# Side-chain choices for a nanobody against a Gemella UPF0122 protein

An isoleucine near the target's N terminus stands out at this site: side chains from all three CDR loops of the starting nanobody converge on it. The target is the UPF0122 protein HMPREF1983_00499 from Gemella, and its helices present a mix of hydrophobic and polar residues.

Target sequence: MEIEKIIQITQLYDFYSELLSEKQKQYLNDYFFYDLSLTEISENYSISKQAVSNNIKRTVAELEQFEEKLNLIKLNNERLFLLNEIKKITDNRDILDYIYQLEKLEN

Starting nanobody (VHH): EVQLVESGGGLVQPGRSLTLSCAASGSISGSDYMGWYRQAPGKQRELVAAIHNNYTVYADSVKGRFTISRDNAKNSIYLQMNSLRPEDTALYYCARLFIFSPPRNYWGQGTQVTVSS

This is the structural model for those sequences.
């Protein structure tokens, strides 16, 4: 799997994982974060490789649809970009303090 | 804008190691995805390593040889490159990753890595 796709899936998971079932989270964690094979996952949960693979594919599609509809990642990136642009054009310490507070809301 | 300045490049023999540094002029959050790109002459720029919090990912061509890391106290990102090969010869850039939005990367000068006998 290409590095860019892995990064996309991890960002989607960071923003939307609480909308997933516990089983969906377990399979994604095992496959993408712990680097387990489909065989290892299927043996750990006593189900077929195809069932694991199908669940992962549907879960990734659900995550992609959440971002398509909600744009939380896109809006977060745009907000940070604009805050950074404002930092370039001001030396006002009160304004900079507000910008730093706004940046921290994402954490 | 967070300005990112790359350093640590040089001429090295195959099989040797090199550490690249990326100094940020502004704050970078641990939740930001930061990465190292490289571009060989006549080739497209490619992402080779990325870091987000404690999570790291690598292109297959460098996996096991390169290690990306972050030092939040120094506001810096590093790329440890071991077992260097001639095909690793490229201009290396660090950047913030913009995966789900229009790319807004402002590419700096980069740092040259040349692997040659």

All structures and binding outcomes here are model predictions, so experiments could tell a different story. Residues are numbered sequentially along each chain, not by an antibody scheme.

At the start, binder Tyr33, Ala50, Val57 and Ile99 surround that isoleucine, target Ile7. In CDR2, Tyr55 rests against target Thr10 and Phe33. In CDR3, Phe100 lies among target Gln8, Gln11, Leu12, Glu67 and Ile73, while Arg104 reaches target Glu78 and Phe81. Each mutant is built on and compared with the parent sequence, meaning the best design up to that point. Substitutions are always in the binder.

## 1. Tyr55Phe + Val57Tyr + Arg96Tyr

This mutant is less likely to bind, by the model, and is dropped. In the parent sequence, Tyr55 hydrogen-bonds to the backbone of target Phe32, Val57 sits against target Ile3, Ile6 and Ile7, and Arg96 has no stable target contact. The mutant cannot be placed reliably. A tyrosine at 57 may crowd the isoleucines, but any of the substitutions could be responsible.

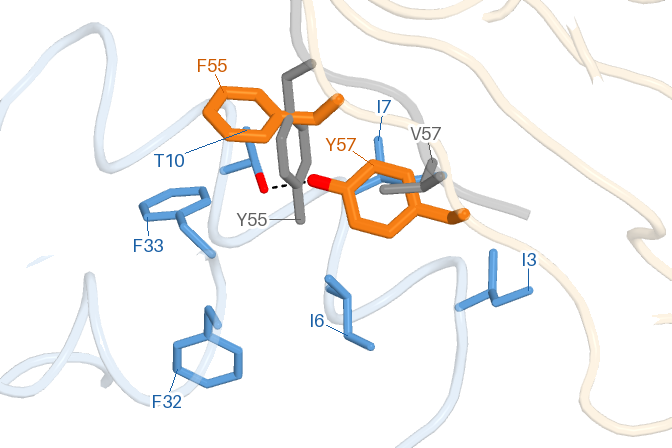
Val57Tyr and Tyr55Phe near target Ile3, Ile6, Ile7 and Phe33, with old side chains gray, new ones orange and target residues blue. Here and below, any dashes link polar atoms that lie close in one sampled model; the text goes by what most predictions agree on, which may be fewer bonds.

## 2. Arg104Gln

Predicted binding is essentially unchanged by Arg104Gln, and the parent sequence stays. Glutamine gives up the salt bridge to target Glu78 but still lies against target Phe81. That suggests the charge pair contributes little, as is common where water competes for both partners.

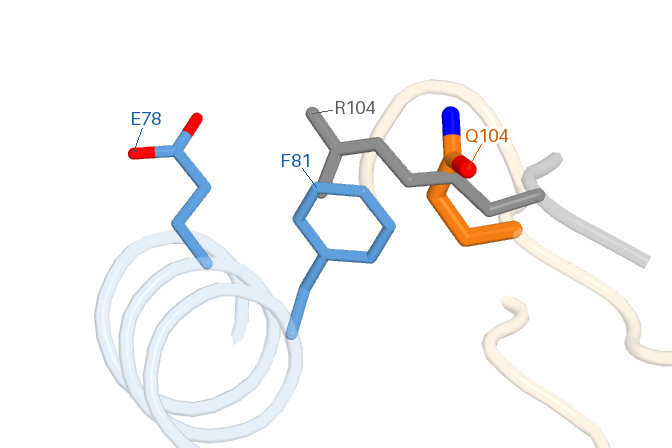
Arg104Gln beside target Glu78 and Phe81.

## 3. Tyr33His + Ala50Phe + Phe100His

Together these give a large predicted loss and are not kept. Tyr33 in CDR1 normally covers target Ile7, Thr10 and Gln11, Ala50 touches the same isoleucine, and Phe100 reaches target Leu12 and Ile73. The histidines are smaller and more polar than the rings they replace, while phenylalanine adds bulk at 50. Each is a plausible problem, but there is no dependable bound structure to separate them.

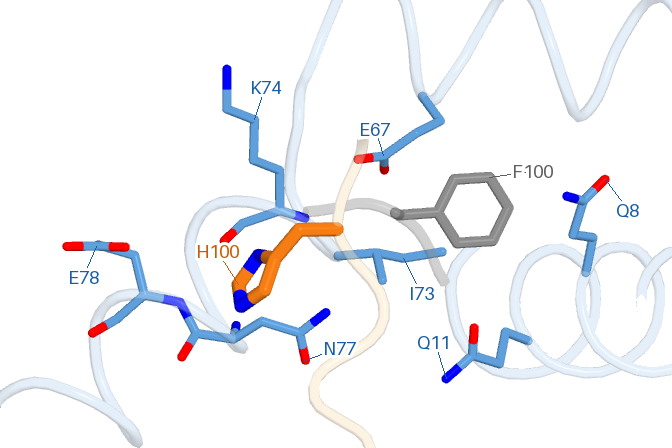
Phe100His, with the mutant laid onto the parent's pose, among target Gln8, Gln11, Glu67 and Ile73.

## 4. Leu97Ile + Ile99Val + Ser101Asp

The modelled interaction gets stronger with these CDR3 substitutions, and all three enter the parent sequence. Val99 keeps the contacts with target Ile7 and Gln8 and adds Gln11. Position 97 only grazes target Ile7 before and after, and Asp101 loses the serine's contact with target Asn77.

Elsewhere, binder Tyr106 gains a hydrogen bond to target Asn84, while Tyr33, Ala50 and His52 lose contacts with target Gln11, Ile7 and Asp14, respectively. A smaller residue at 99 may let the loop settle differently, though the gain belongs to the set.

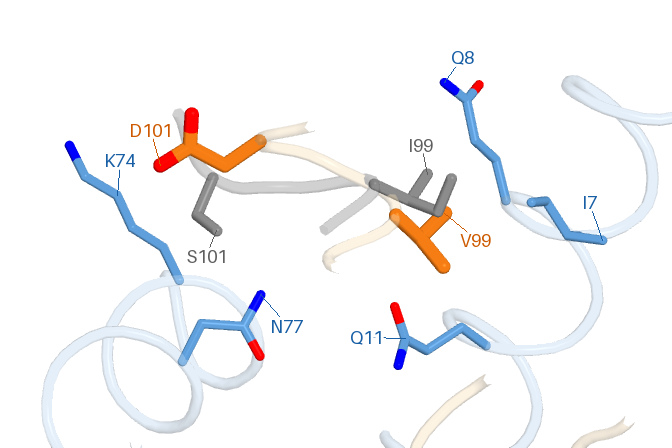
Ile99Val and Ser101Asp with target Ile7, Gln8, Gln11, Lys74 and Asn77.

## 5. Tyr55Val + Phe100Gln

Predicted binding is sharply reduced by this pair, so the parent sequence stands. The mutant removes the ring that meets target Phe33 and the ring that meets target Gln8, Leu12 and Ile73, and the model finds no convincing way to dock it. Losing aromatic surface in two loops at once is a likely cause.

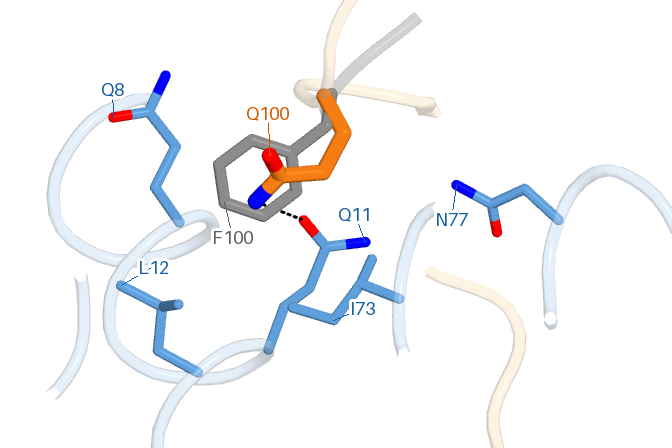
Phe100Gln among target Gln8, Gln11, Leu12, Ile73 and Asn77.

## 6. Val99Arg

On its own, Val99Arg is predicted to be very harmful, and valine stays. Arginine still touches target Ile7 and Gln8, trades Gln11 for Glu4, and makes a backbone hydrogen bond to Gln8. Binder Tyr33 and Phe100 pick up target Gln11. These contacts do not explain so large a loss. One possibility is that a long, charged side chain is costly to accommodate in the middle of the interface.

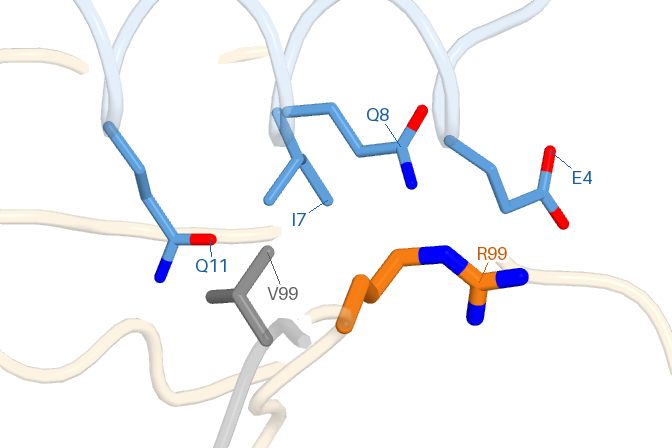
Val99Arg against target Glu4, Ile7, Gln8 and Gln11.

## 7. Ser31Thr + Tyr55Arg + Val99Pro

The result is a predicted loss, and the combination is set aside. Thr31 hydrogen-bonds to target Glu106, where serine had only marginal contacts. Arg55 keeps target Phe33, adds Tyr13 and forms a salt bridge with Asp14. Pro99 lies against target Ile7 and Gln11, with a backbone hydrogen bond to Gln8. The new contacts look reasonable, so they do not reveal which substitution carries the cost.

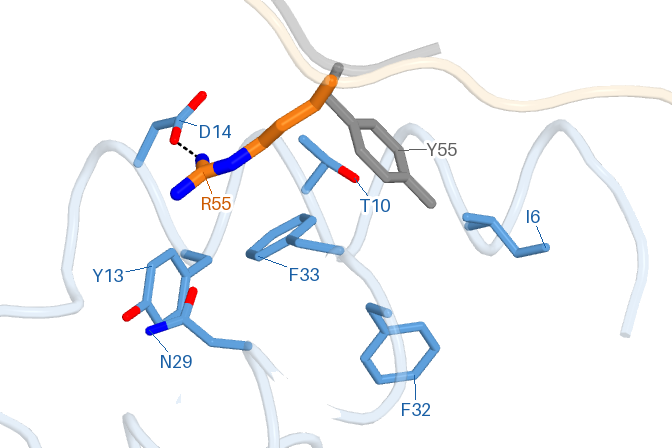
Tyr55Arg with target Thr10, Tyr13, Asp14 and Phe33.

## 8. Phe100Leu

With Phe100Leu the modelled interaction gets weaker, so phenylalanine is retained. Leucine holds on to target Gln8 and Ile73 and touches Glu67, but no longer reaches Leu12. Hydrophobic character alone seems insufficient here: the longer, flat ring probably fills the space between the target helices better.

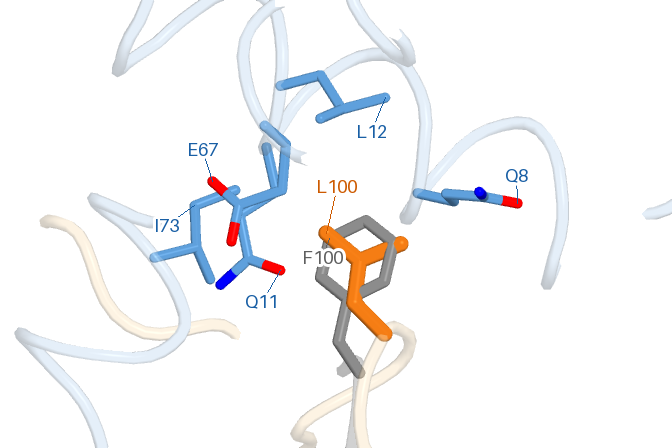
Phe100Leu among target Gln8, Gln11, Leu12, Glu67 and Ile73.

## 9. Asn53Arg

Asn53Arg makes the nanobody less likely to bind, by the model, and is not carried forward. The CDR2 asparagine only brushes target Asp14, whereas arginine forms a salt bridge with it. Binder Ser27 and Ala50 gain contacts with target Glu103 and Ile7, but binder Tyr106 loses its hydrogen bond to target Asn84. Such scattered changes suggest that the nanobody shifts, at a cost the new charge pair does not repay.

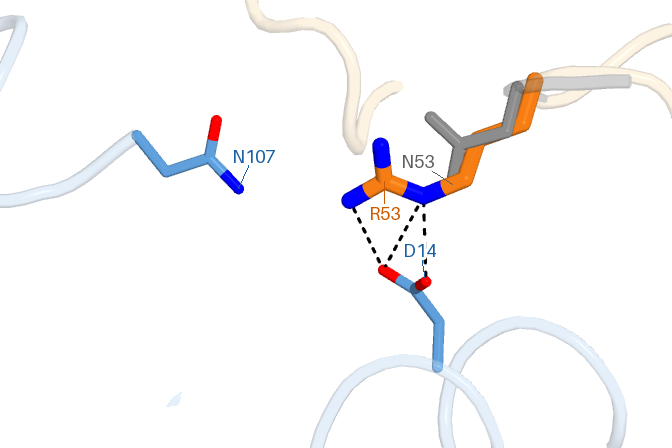
Asn53Arg near target Asp14 and Asn107.

## 10. Tyr55Trp

Tyr55Trp is predicted to be harmless but no real help, so tyrosine remains. Beyond the existing contact with target Phe33, the indole spreads over Ile6, Ile7 and Thr10 and hydrogen-bonds to the Phe32 backbone. Binder Tyr33 also gains contacts with target Gln11 and Asp14. There appears to be room for a bigger ring, although touching more of the target brings no clear benefit.

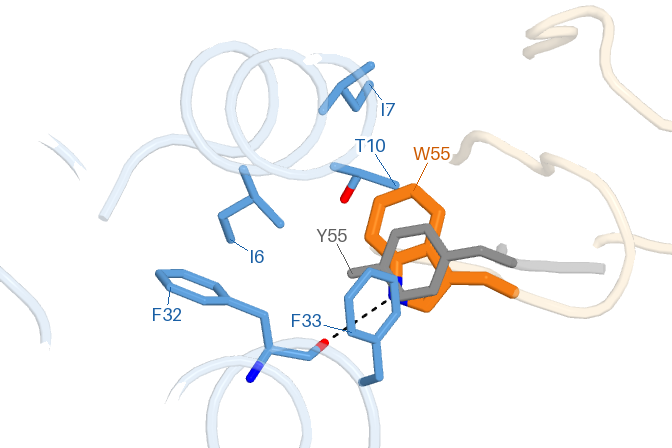
Tyr55Trp against target Ile6, Ile7, Thr10, Phe32 and Phe33.

## 11. Phe98Tyr + Arg104Asn

This CDR3 pair reduces predicted binding and is discarded. Tyr98 meets target Asn77 just as phenylalanine does. The short Asn104 loses both target Glu78 and Phe81, and only skims Asn77. Since glutamine at 104 gives up the salt bridge without penalty, the missing Phe81 contact is the likelier problem, though the added hydroxyl at 98 cannot be excluded.

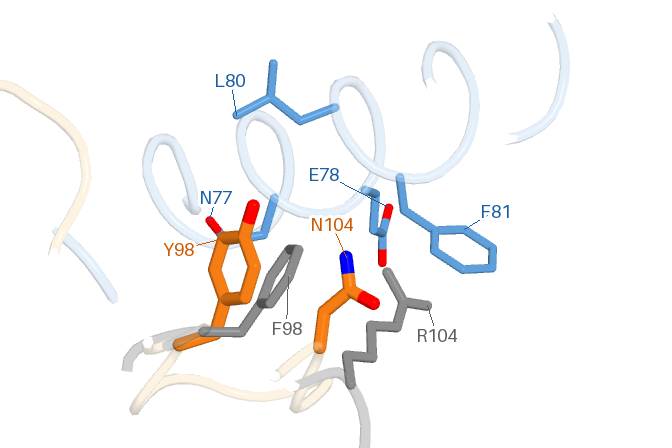
Arg104Asn and Phe98Tyr with target Asn77, Glu78, Leu80 and Phe81.

## 12. Ser29Lys + Val57Leu + Phe98Gln

The modelled interaction gets much weaker, and none of the three is kept. In the parent sequence, Ser29 hardly reaches target Asn107, Val57 contacts target Ile3 and Ile6, and Phe98 rests on target Asn77. The mutant's position on the target is too uncertain to read. Extra bulk at 57 and the lost ring at 98 are both candidate causes.

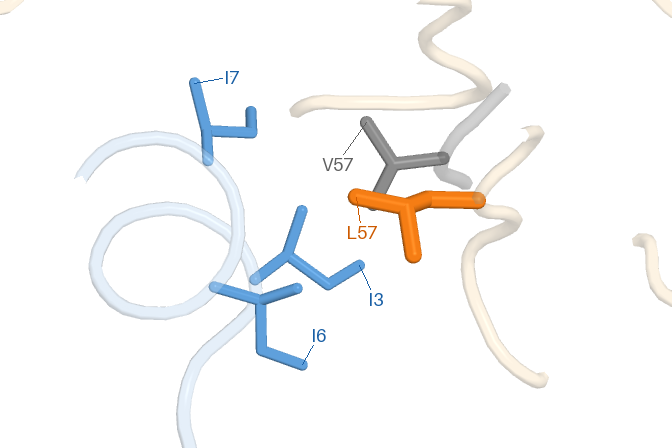
Val57Leu beside target Ile3, Ile6 and Ile7.

## 13. Val57Ala + Arg104Tyr

Predicted binding is improved, and this mutant becomes the parent sequence. Tyr104 replaces the salt bridge with packing across target Asn77, Glu78 and Phe81. Ala57 keeps target Ile3 and lets go of Ile6. Meanwhile binder Tyr33 engages target Gln11, including a hydrogen bond to its backbone, and binder His52 recovers its hydrogen bond to target Asp14.

A ring at 104 plausibly suits the surface around the target phenylalanine, and a smaller residue at 57 may let CDR2 sit closer. Neither substitution is tested alone.

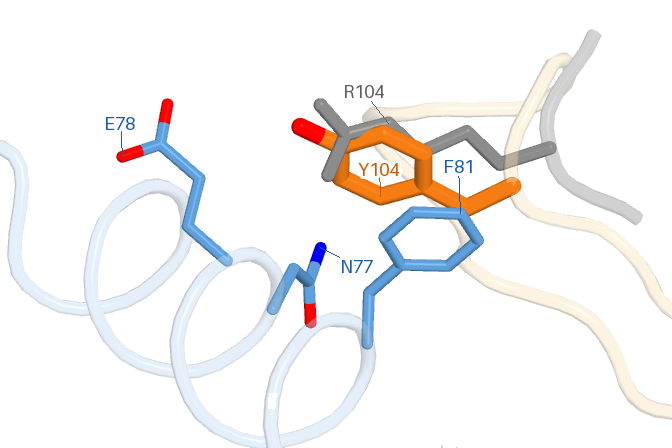
Arg104Tyr against target Asn77, Glu78 and Phe81.

## 14. Ser31Arg + Tyr58Phe + Ala59Ile

By the model, this mutant is about as likely to bind as the parent sequence, which stays. Unlike serine, Arg31 engages the target, forming a salt bridge with Asp14 and contacting Phe15 and the Glu106 backbone. Ile59 now rests on target Ile3, while position 58 remains peripheral. The gains may be offset by losses: binder His52 gives up its hydrogen bond to target Asp14, and Tyr33 and Phe100 each lose an interaction with target Gln11.

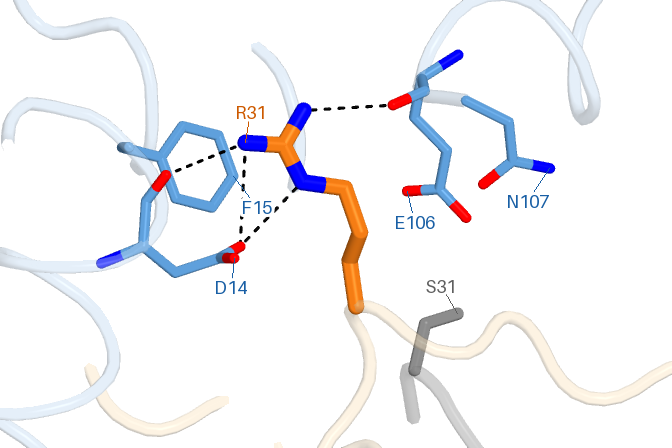
Ser31Arg with target Asp14, Phe15, Glu106 and Asn107.

## 15. Tyr55Phe + Tyr58Phe + Tyr104Ser

These substitutions are predicted to be harmful together and are left behind. Phe55 keeps target Phe33 and adds Ile6, Ile7 and Thr10, and Phe58 stays at the margin. Ser104, however, loses the packing across target Asn77, Glu78 and Phe81, retaining only a faint touch on the last. Binder Asp101 also loses a hydrogen bond that it makes to target Asn77 in the parent sequence. The missing ring at 104 is the most natural explanation, although it is not isolated.

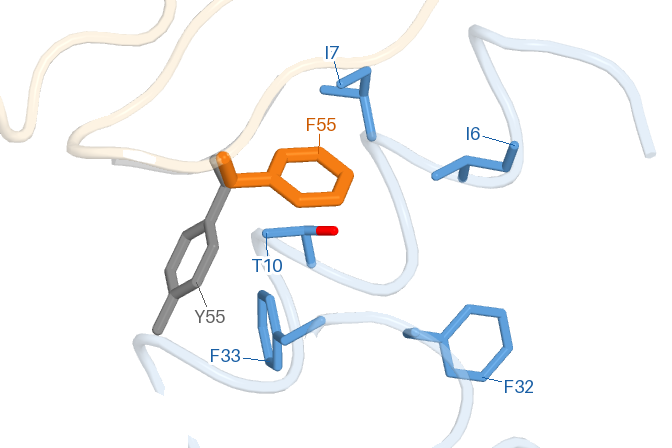
Tyr55Phe near target Ile6, Ile7, Thr10, Phe32 and Phe33.

## 16. Tyr58Val + Tyr104Phe

There is no clear predicted gain or loss, and both tyrosines stay. Phe104 covers target Asn77, Glu78 and Phe81 as tyrosine does, which suggests that the ring matters more than its hydroxyl. Position 58 scarcely meets target Ile3 with either side chain, consistent with its tolerance.

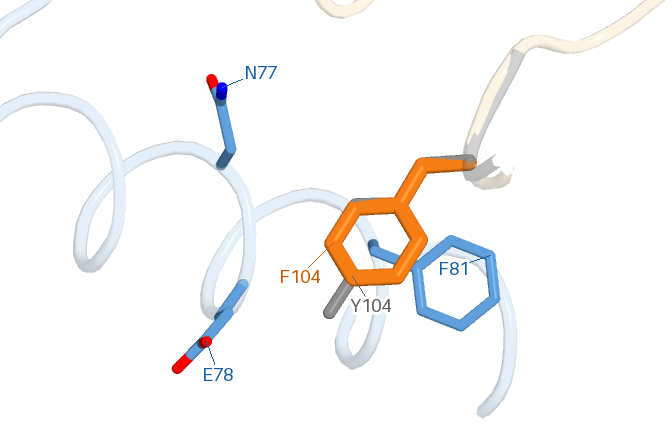
Tyr104Phe beside target Asn77, Glu78 and Phe81.

## 17. Val99Pro

Val99Pro alone is predicted to be helpful and joins the parent sequence. Proline preserves the packing on target Ile7, Gln8 and Gln11 and adds a backbone hydrogen bond to Gln8. Arginine makes that bond too, so the advantage probably depends on proline being compact and restricting the loop's shape. In mutant 7 the same substitution is part of a predicted loss, which shows how companion changes or a different background can hide a useful residue.

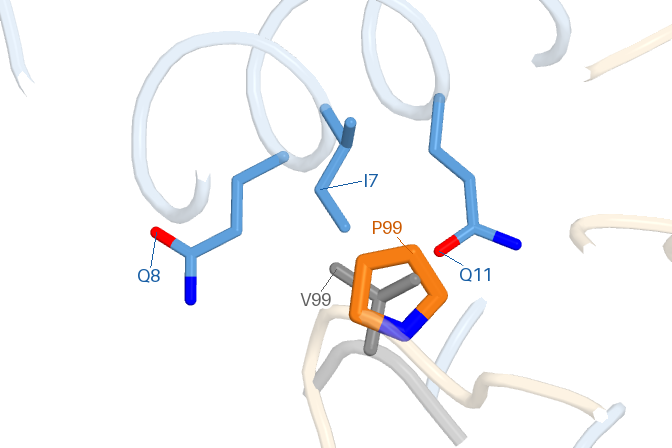
Val99Pro against target Ile7, Gln8 and Gln11.

## 18. Phe100Ala

Phe100Ala weakens the modelled interaction and is not adopted. Alanine makes a backbone hydrogen bond to target Gln11, but the ring's packing on Gln8, Gln11, Leu12 and Ile73 is gone. Binder Ile97 gains contact with target Ile7, while His52 loses packing on target Asp14. As with leucine, a smaller side chain seems to leave this space underfilled.

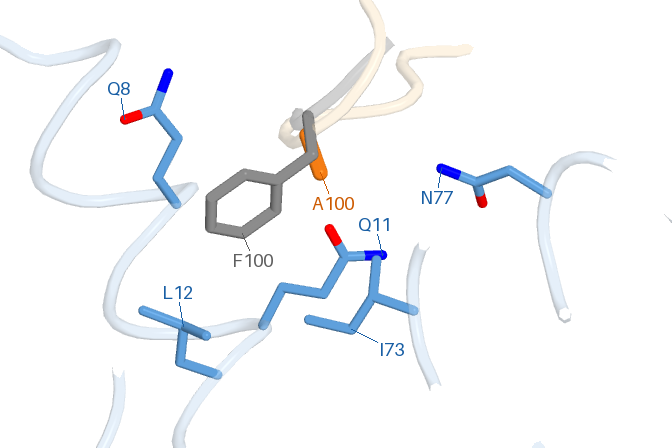
Phe100Ala among target Gln8, Gln11, Leu12, Ile73 and Asn77.

## What this target wants from a binder

The best design overall is mutant 17, which carries Val57Ala + Leu97Ile + Ile99Pro + Ser101Asp + Arg104Tyr relative to the start. Its predicted binding is greatly improved, and its interface is modelled with confidence.

Final sequence: EVQLVESGGGLVQPGRSLTLSCAASGSISGSDYMGWYRQAPGKQRELVAAIHNNYTAYADSVKGRFTISRDNAKNSIYLQMNSLRPEDTALYYCARIFPFDPPYNYWGQGTQVTVSS

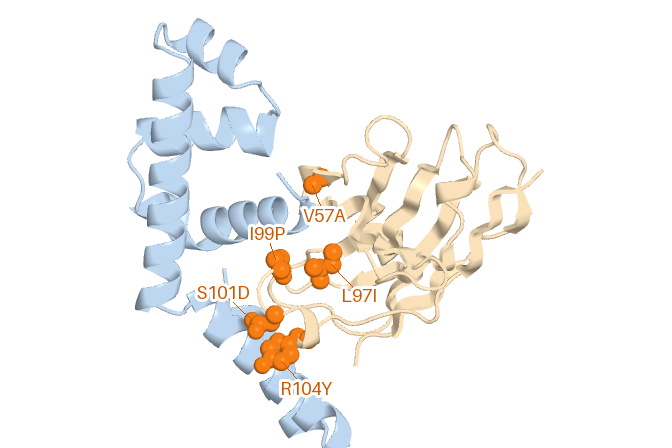
The final complex, with the target pale blue, the binder pale orange and side chains that differ from the start as orange spheres.

The predictions favor a CDR3 with a compact residue at 99, preferably proline, against target Ile7, Gln8 and Gln11, followed by phenylalanine at 100 reaching target Leu12 and Ile73. At 104 they favor a side chain that reaches target Phe81, with tyrosine and phenylalanine doing about equally well. Binder Phe98 and Asp101 complete this side by contacting target Asn77.

On the other side, the favored design uses Tyr33 to cover target Ile7 and Gln11 and hydrogen-bond to Thr10 and Asp14, with binder His52 also engaging that aspartate. Tyrosine or tryptophan at 55 suits target Phe33, and a small Ala57 joins framework Leu47 on target Ile3. The evidence at 33 and 57 comes only from combined substitutions.

The predictions argue against arginine at 99 or 53 and smaller residues at 100, and more tentatively against bulk at 57 or short polar residues at 104. No mutant that adds a salt bridge to target Asp14 comes out ahead, so the model appears to reward close fit here more than extra charge pairs.